The target is a nucleoside 2-deoxyribosyltransferase from Alphaproteobacteria. Its binding site spans several helices, a strand and nearby loops, and mixes charged side chains with nonpolar patches.

Target sequence: MKNRPTIYFAAPLFNDRERAFNTKVAHELERYAEVFLPQRDGELLSELIQNGMTASLAERRIFRADALAMRNSDLLVAILDGAHIDEAVAFEIGFACGLNCCCVGLQTDTRRALPSGNNPMIGQSLHRIFPELEALYDWVTCWSAEWFATNLRSTA

Starting antibody Fv: VH: EVQLVQSGAEVKKPGSSVKVSCKASGGNFLLFSISWVRQAPGQGLEWMGVINVLFGYPNYAQKFQGRVTITADESTSTAYMELSSLRSEDTAVYYCARSLYSPTSIRSWGQGTLVTVSS VL: NFMLTQPHSVSESPGKTVTISCTRSSGSIGSNGVQWYQQRPGSAPTTVIYENIYRPSGVPDRFSGSIDSSSNSASLTISGLKTEDEADYYCQSYDSSLQALVFGGGTKLTVL

Structure prediction before any mutation:
Amino acid sequence: MKNRPTIYFAAPLFNDRERAFNTKVAHELERYAEVFLPQRDGELLSELIQNGMTASLAERRIFRADALAMRNSDLLVAILDGAHIDEAVAFEIGFACGLNCCCVGLQTDTRRALPSGNNPMIGQSLHRIFPELEALYDWVTCWSAEWFATNLRSTA
Amino acid sequence: EVQLVQSGAEVKKPGSSVKVSCKASGGNFLLFSISWVRQAPGQGLEWMGVINVLFGYPNYAQKFQGRVTITADESTSTAYMELSSLRSEDTAVYYCARSLYSPTSIRSWGQGTLVTVSS
Amino acid sequence: NFMLTQPHSVSESPGKTVTISCTRSSGSIGSNGVQWYQQRPGSAPTTVIYENIYRPSGVPDRFSGSIDSSSNSASLTISGLKTEDEADYYCQSYDSSLQALVFGGGTKLTVL
Repeated sequence: MKNRPTIYFAAPLFNDRERAFNTKVAHELERYAEVFLPQRDGELLSELIQNGMTASLAERRIFRADALAMRNSDLLVAILDGAHIDEAVAFEIGFACGLNCCCVGLQTDTRRALPSGNNPMIGQSLHRIFPELEALYDWVTCWSAEWFATNLRSTA
Repeated sequence: EVQLVQSGAEVKKPGSSVKVSCKASGGNFLLFSISWVRQAPGQGLEWMGVINVLFGYPNYAQKFQGRVTITADESTSTAYMELSSLRSEDTAVYYCARSLYSPTSIRSWGQGTLVTVSS
Repeated sequence: NFMLTQPHSVSESPGKTVTISCTRSSGSIGSNGVQWYQQRPGSAPTTVIYENIYRPSGVPDRFSGSIDSSSNSASLTISGLKTEDEADYYCQSYDSSLQALVFGGGTKLTVL
């Protein structure tokens, strides 16, 4: 039985700015949950291949690990920012939604206009989309309190 | 939070083997990498190796290659480290340490297991 | 392959500030994250800094981590030193090519 809720962090990680943002947000969420952050807690395809693994085996290994992490999660937090939503993030939202995992998004990027500019398969898979970090953090605070209330039972 | 509980202290003779267990609770064992780190009296921390539980393939420090075997049993949520051909310099406290899938950062430490090798 | 080098010991008076360095021999410090562990005698290590600069819950804010790319080193800084801070401190990073943890040699902090 888990002692804390778990969060899967779904975000693009292709440059230093993205990775730094992801680390910062994950650190705040770690006040309330154990966070699986793929760039930190997963394995990187390029590193597996550089260390001698065939591309096919490395890809399979990464998928199995990330899928297991999503199956184990109580919440998926998706970063939707960018000119478009990252394809892996979109897949992860759909995968987690299909597992009945609660999914929420952060969308601060104004390039795609108001929040309703997303593909309906993605938008309807998300329970909430937050326009700013403070709203996300406030929601997660309440969500985690509800998780503890539901999962902490007195044994006395 | 994940708790790691290790087997008790052992006294061994040179040339024998020791197998230390590390039982995990409070998380999903299949998501863990379990490292083994030892510390001889008055010395620093020395990494021995790691196992990725899901794939079951261990990676060992060069110094211990050929003498150490690290395994995991998912049905019992227990990792094991076996060190063979023991010598007096193998006297140390042996720790298990948990990371998530990637072994980069230790999230939890076991309490340590003292192994004493004396004739 | 890289090594992490720490001073063998440091000392400082209660209420003062101490900095413990951790110098990486090759490759960029901090690229795979630097952890700092505190170990009191007879106890398992505990994390005081992870991913270069972050504190786990429950670690006082007088503990801070930093990276200096010009000297290729990480630092643990403890301000407002207390006698309970007397411990051994280890830095740790990850070698992705060997898939191995790398520990510094450890620093004994004495609070006089």

All structures and binding outcomes here come from computational prediction, and none is measured. Numbering runs sequentially along each chain, without an antibody scheme. Binder residues are marked VH or VL, and unmarked residues belong to the target. Each design is compared with the baseline, the best so far, which is initially the starting Fv.

VH S102F makes the modelled interaction much weaker. This CDR-H3 serine lies against D41 and G42, its backbone hydrogen-bonded to that of D41. With phenylalanine, the Fv has no reliable placement. A rigid ring may fit poorly so close to the target's backbone.

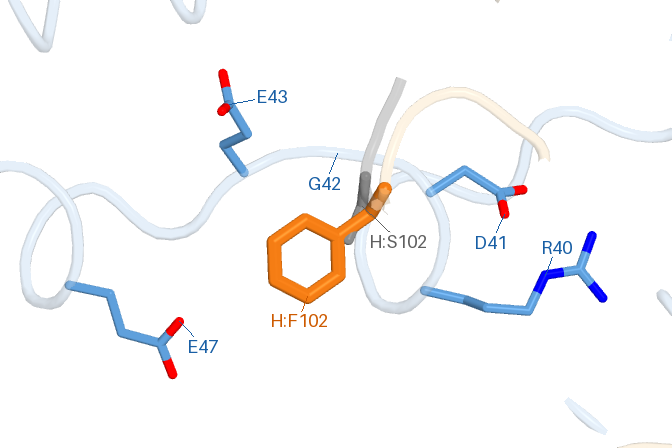
VH S102F near R40, D41 and G42, with the old side chain gray, the new one orange and target residues blue. Each close-up shows one of several predicted models, with close polar atoms joined by dashes; the text counts only contacts that most of the models share.

With VH R107E, the modelled interaction weakens sharply. The CDR-H3 arginine forms salt bridges with E30, E34 and D41 and hydrogen-bonds to the V35 backbone. Glutamate leaves the binding geometry uncertain, probably because this acidic cluster repels another negative charge.

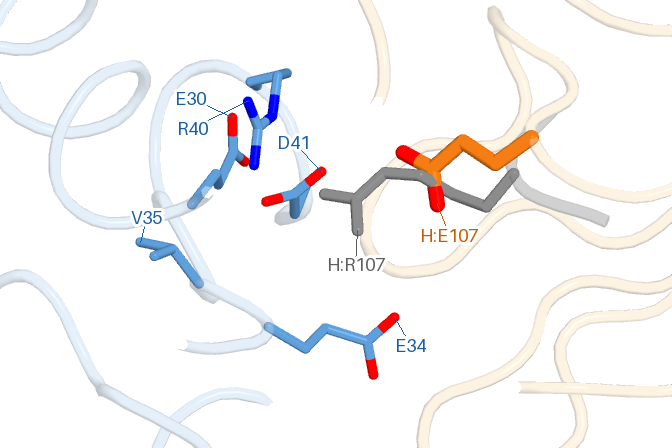
VH R107E overlaid on the baseline pose, with E30, E34 and D41.

VH S102G gives a far weaker modelled interaction. Serine's packing against D41 and G42 gives way to a poorly defined complex. Glycine could in principle keep the backbone hydrogen bond, but its flexibility may unsettle the loop.

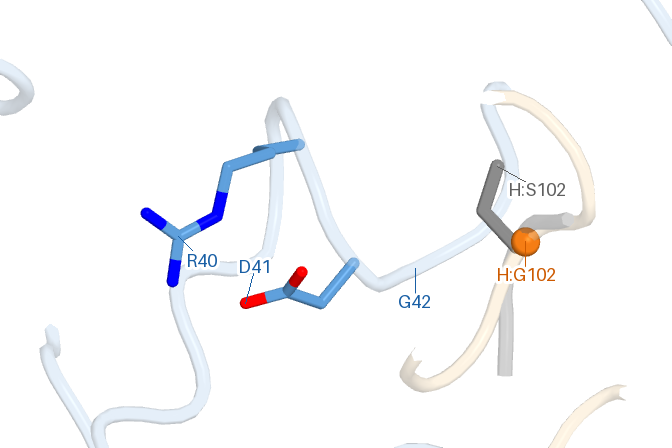
VH S102G overlaid on the baseline pose, with R40, D41 and G42.

In CDR-H2, VH N52D greatly weakens the modelled interaction. Asparagine only grazes E43 and R61, and the aspartate design cannot be positioned with confidence. Repulsion from E43 may outweigh any attraction to R61.

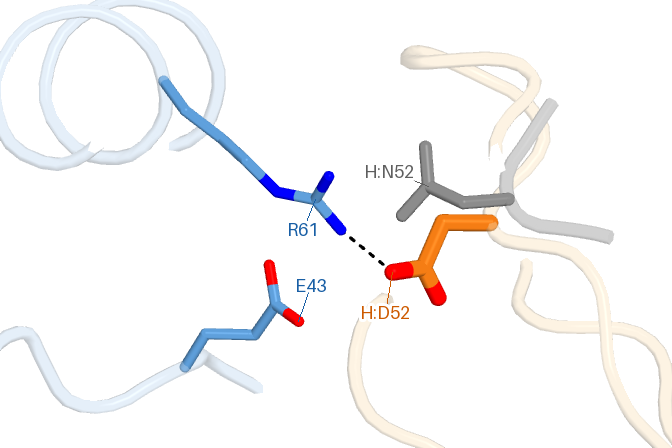
VH N52D beside E43 and R61.

The swap VL Y54H leaves the modelled interaction much weaker. The CDR-L2 tyrosine rests against T23 and H27 on a target helix. Histidine's smaller, more polar ring may cover that surface less well, though no dependable pose shows its contacts.

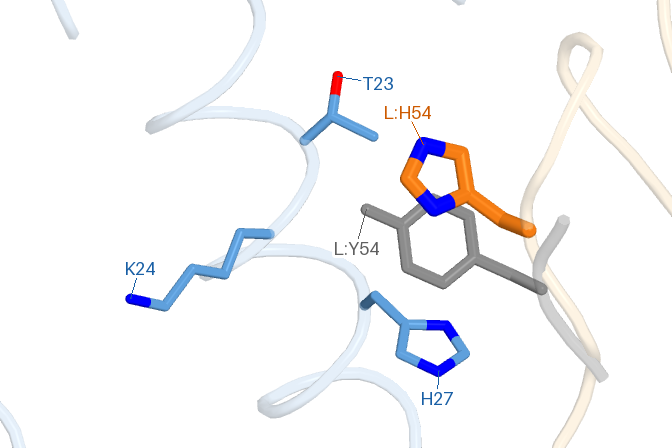
VL Y54H with T23, K24 and H27.

VH N52Q makes the modelled interaction much stronger and becomes the baseline. Where asparagine scarcely reaches E43 and R61, glutamine, one methylene longer, hydrogen-bonds to both. Elsewhere, VH L54 gains packing against A65, while VH Y101 loses its backbone bond to D41. A neutral amide both donates and accepts hydrogen bonds, which plausibly suits this oppositely charged pair.

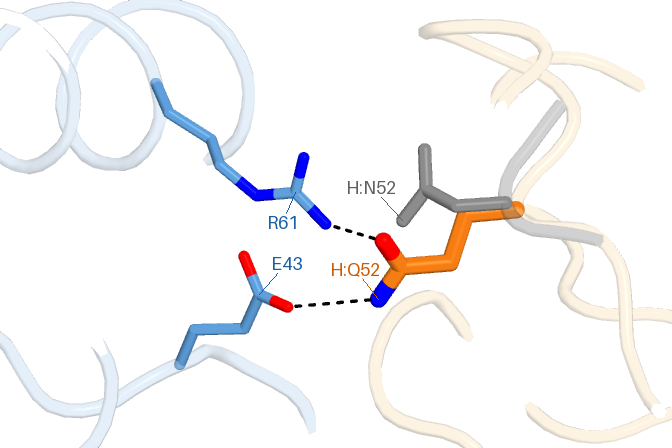
VH N52Q beside E43 and R61.

With VH T104K, the modelled interaction gets stronger, and the swap is carried forward. Threonine in this CDR-H3 position hydrogen-bonds to the R40 backbone, whereas lysine only brushes R40 and E47. A backbone hydrogen bond appears between VH G26 and N3, but the local contacts do not explain the gain.

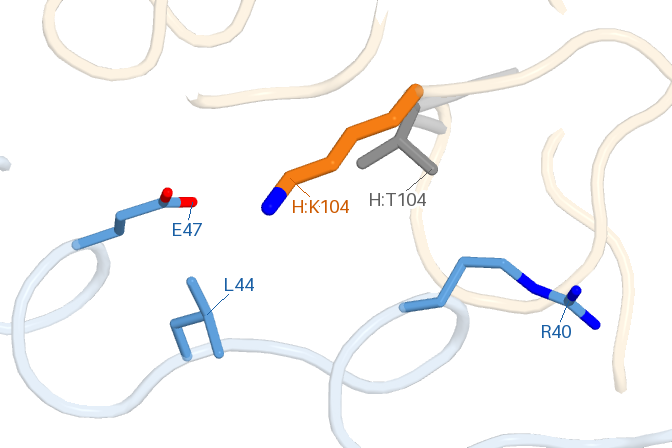
VH T104K near R40, L44 and E47.

VH Y101K weakens the modelled interaction substantially. In this baseline, the CDR-H3 tyrosine lies against E43 and A65 and again has its backbone bond to D41. Lysine keeps the A65 and D41 contacts but loses E43. The VH G26 bond to N3 and VH L30 packing against L68 also disappear. A charge may be unwelcome beside the nonpolar surface around A65.

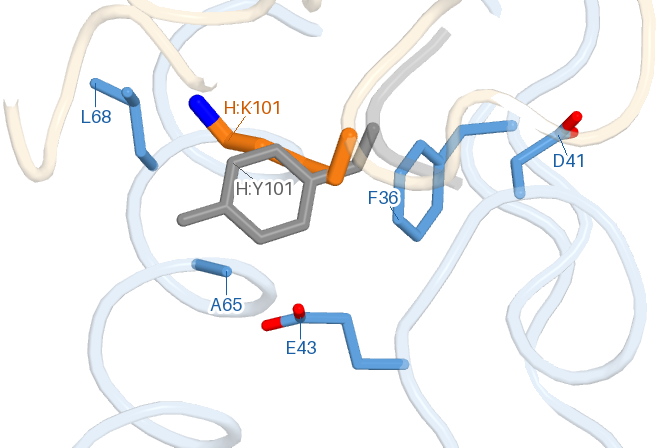
VH Y101K among F36, D41, E43 and A65.

For VH R107G, the modelled interaction is far weaker. Glycine has no side chain to replace arginine's salt bridges to E30, E34 and D41, and no trustworthy pose emerges. Since removing and reversing the charge are both costly, the positive side chain itself appears important.

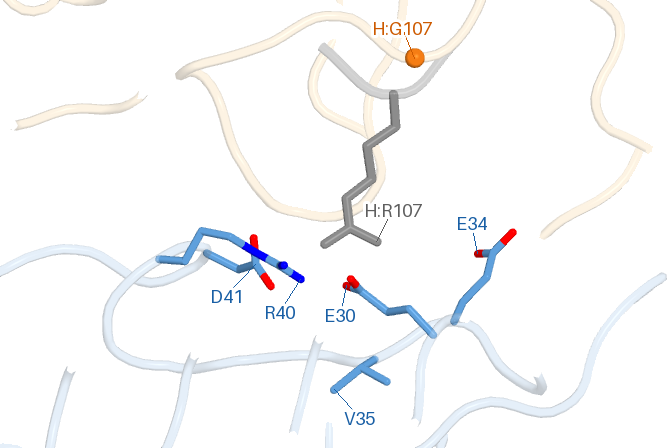
VH R107G with E30, E34, V35 and D41.

VH S105L strengthens the modelled interaction and joins the baseline. The CDR-H3 serine has no lasting target contact, while leucine settles against R40, probably along its aliphatic stretch. VH R107 also gains packing against E34, and VL Y94 now touches and hydrogen-bonds to E47, so the benefit may extend across the interface.

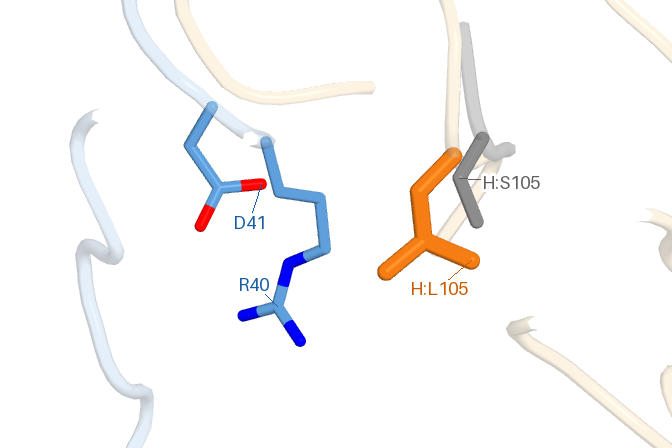
VH S105L beside R40 and D41.

VH S102R leaves the modelled interaction about the same, so serine stays. Arginine keeps the D41 contacts, trades a hydrogen bond to the R40 backbone for one to the Q39 backbone, lies along R40, G42 and L44, and forms a salt bridge with E47. Meanwhile, VL Q99 loses its hydrogen bond to N51. A long, flexible side chain seems to fit, at least in this baseline, but its added contacts bring no net gain.

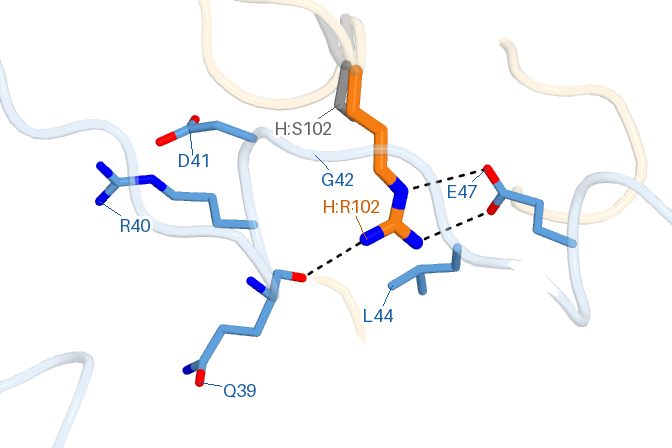
VH S102R among Q39, R40, D41, L44 and E47.

With VH Y57D, the modelled interaction is essentially unchanged, and the baseline stands. The CDR-H2 tyrosine only skims R61, whereas aspartate forms a salt bridge with it. The cost of taking water away from both charges may cancel their attraction.

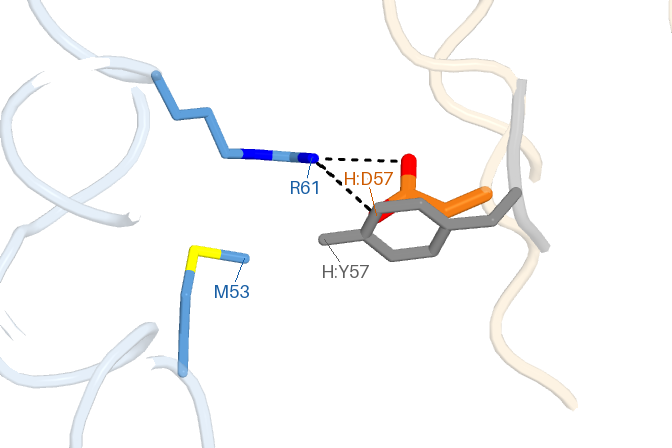
VH Y57D near M53 and R61.

The reversion VH Q52N holds the modelled interaction roughly level, and glutamine is retained. Asparagine hydrogen-bonds to E43 but not R61, and VH L100 loses contact with E34. The bond to R61 therefore looks dispensable here, perhaps because the CDR-H3 swaps now help support the pose.

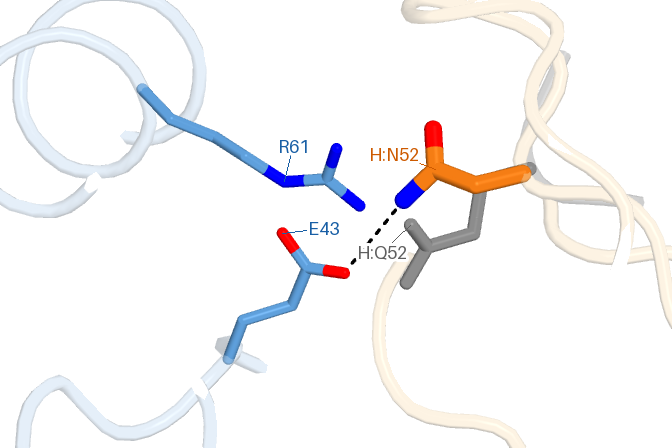
VH Q52N beside E43 and R61.

VH F55H makes little difference to the modelled interaction and is not kept. The CDR-H2 phenylalanine covers R61 and A65, while histidine covers only R61. VL Y94 loses its contacts with E47, and VL S96 its hydrogen bond to the same residue, suggesting that these are not essential.

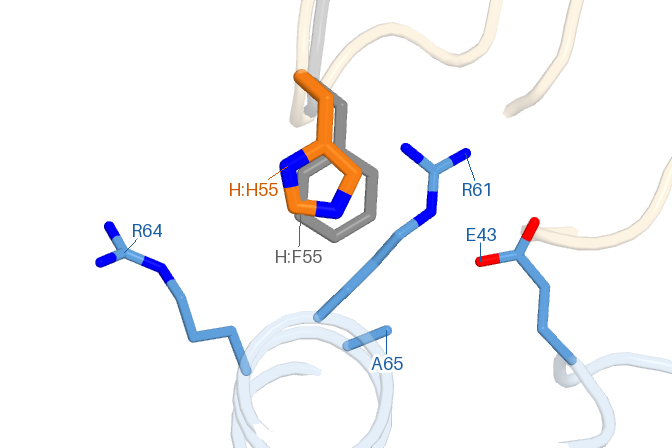
VH F55H with R61, R64 and A65.

After VH Y101L, the modelled interaction is about as strong as before, and tyrosine stays. Leucine preserves the packing against F36 and A65 seen in this baseline, along with the backbone bond to D41. Tyrosine's hydrogen bond to the A65 backbone and that of VH's partner chain, from VL Q99 to N51, are lost at no evident cost.

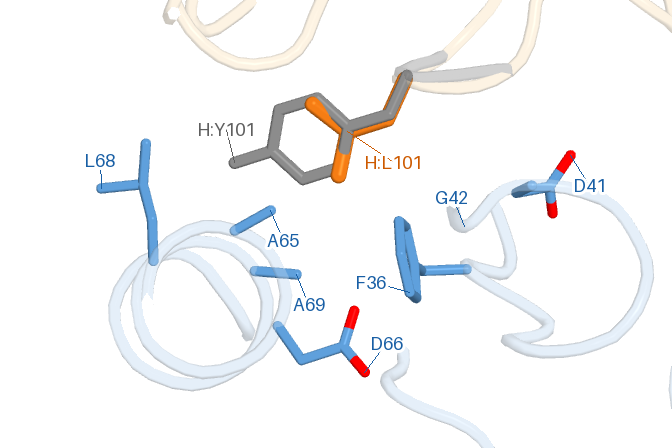
VH Y101L among F36, D41 and A65.

VH Y101G produces no clear change in the modelled interaction, so the baseline holds. Glycine gives up tyrosine's packing and hydrogen bonds, keeping only a faint contact with D41. The contacts do not explain this tolerance. It does suggest that lysine's penalty, on an earlier baseline, comes more from adding a charge than from losing the ring.

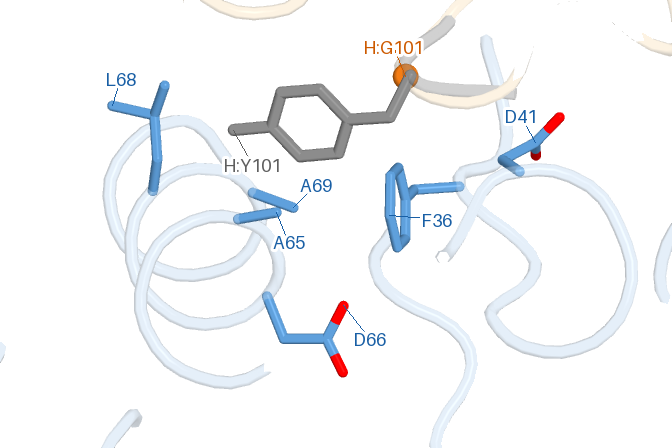
VH Y101G with F36, D41 and A65.

The best design overall is VH N52Q/T104K/S105L with VL unchanged. Its modelled interaction is much stronger than that of the starting Fv, and its interface is predicted with confidence.

Its sequence: VH: EVQLVQSGAEVKKPGSSVKVSCKASGGNFLLFSISWVRQAPGQGLEWMGVIQVLFGYPNYAQKFQGRVTITADESTSTAYMELSSLRSEDTAVYYCARSLYSPKLIRSWGQGTLVTVSS VL: NFMLTQPHSVSESPGKTVTISCTRSSGSIGSNGVQWYQQRPGSAPTTVIYENIYRPSGVPDRFSGSIDSSSNSASLTISGLKTEDEADYYCQSYDSSLQALVFGGGTKLTVL

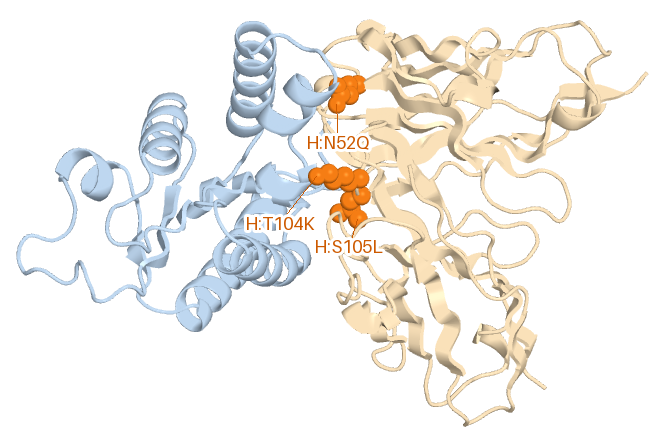
The whole complex, with the target pale blue, the binder pale orange and the VH N52Q/T104K/S105L side chains as orange spheres.

Against this target, the predictions favor a CDR-H3 that meets the acidic cluster of E30, E34 and D41 with arginine at VH 107. They also favor a nonpolar leucine at VH 105 against R40 and, for unclear reasons, lysine at VH 104. Serine suffices at VH 102, where the backbone pairs with D41, and arginine is tolerated there in the best design. Beyond this loop, they favor tyrosine at VL 54 against T23 and H27, and a neutral amide at VH 52 beside E43 and R61, with glutamine ahead of asparagine only in the starting context. VH L30, L31 and L54 cover the helix around L68, though no swap tests them.

The changes to avoid are glutamate or glycine at VH 107, aspartate at VH 52, phenylalanine or glycine at VH 102, lysine at VH 101 and histidine at VL 54. In the best design, VH 55 accepts histidine, VH 57 aspartate and VH 101 leucine or glycine, so gaining or losing a contact need not alter predicted binding strength.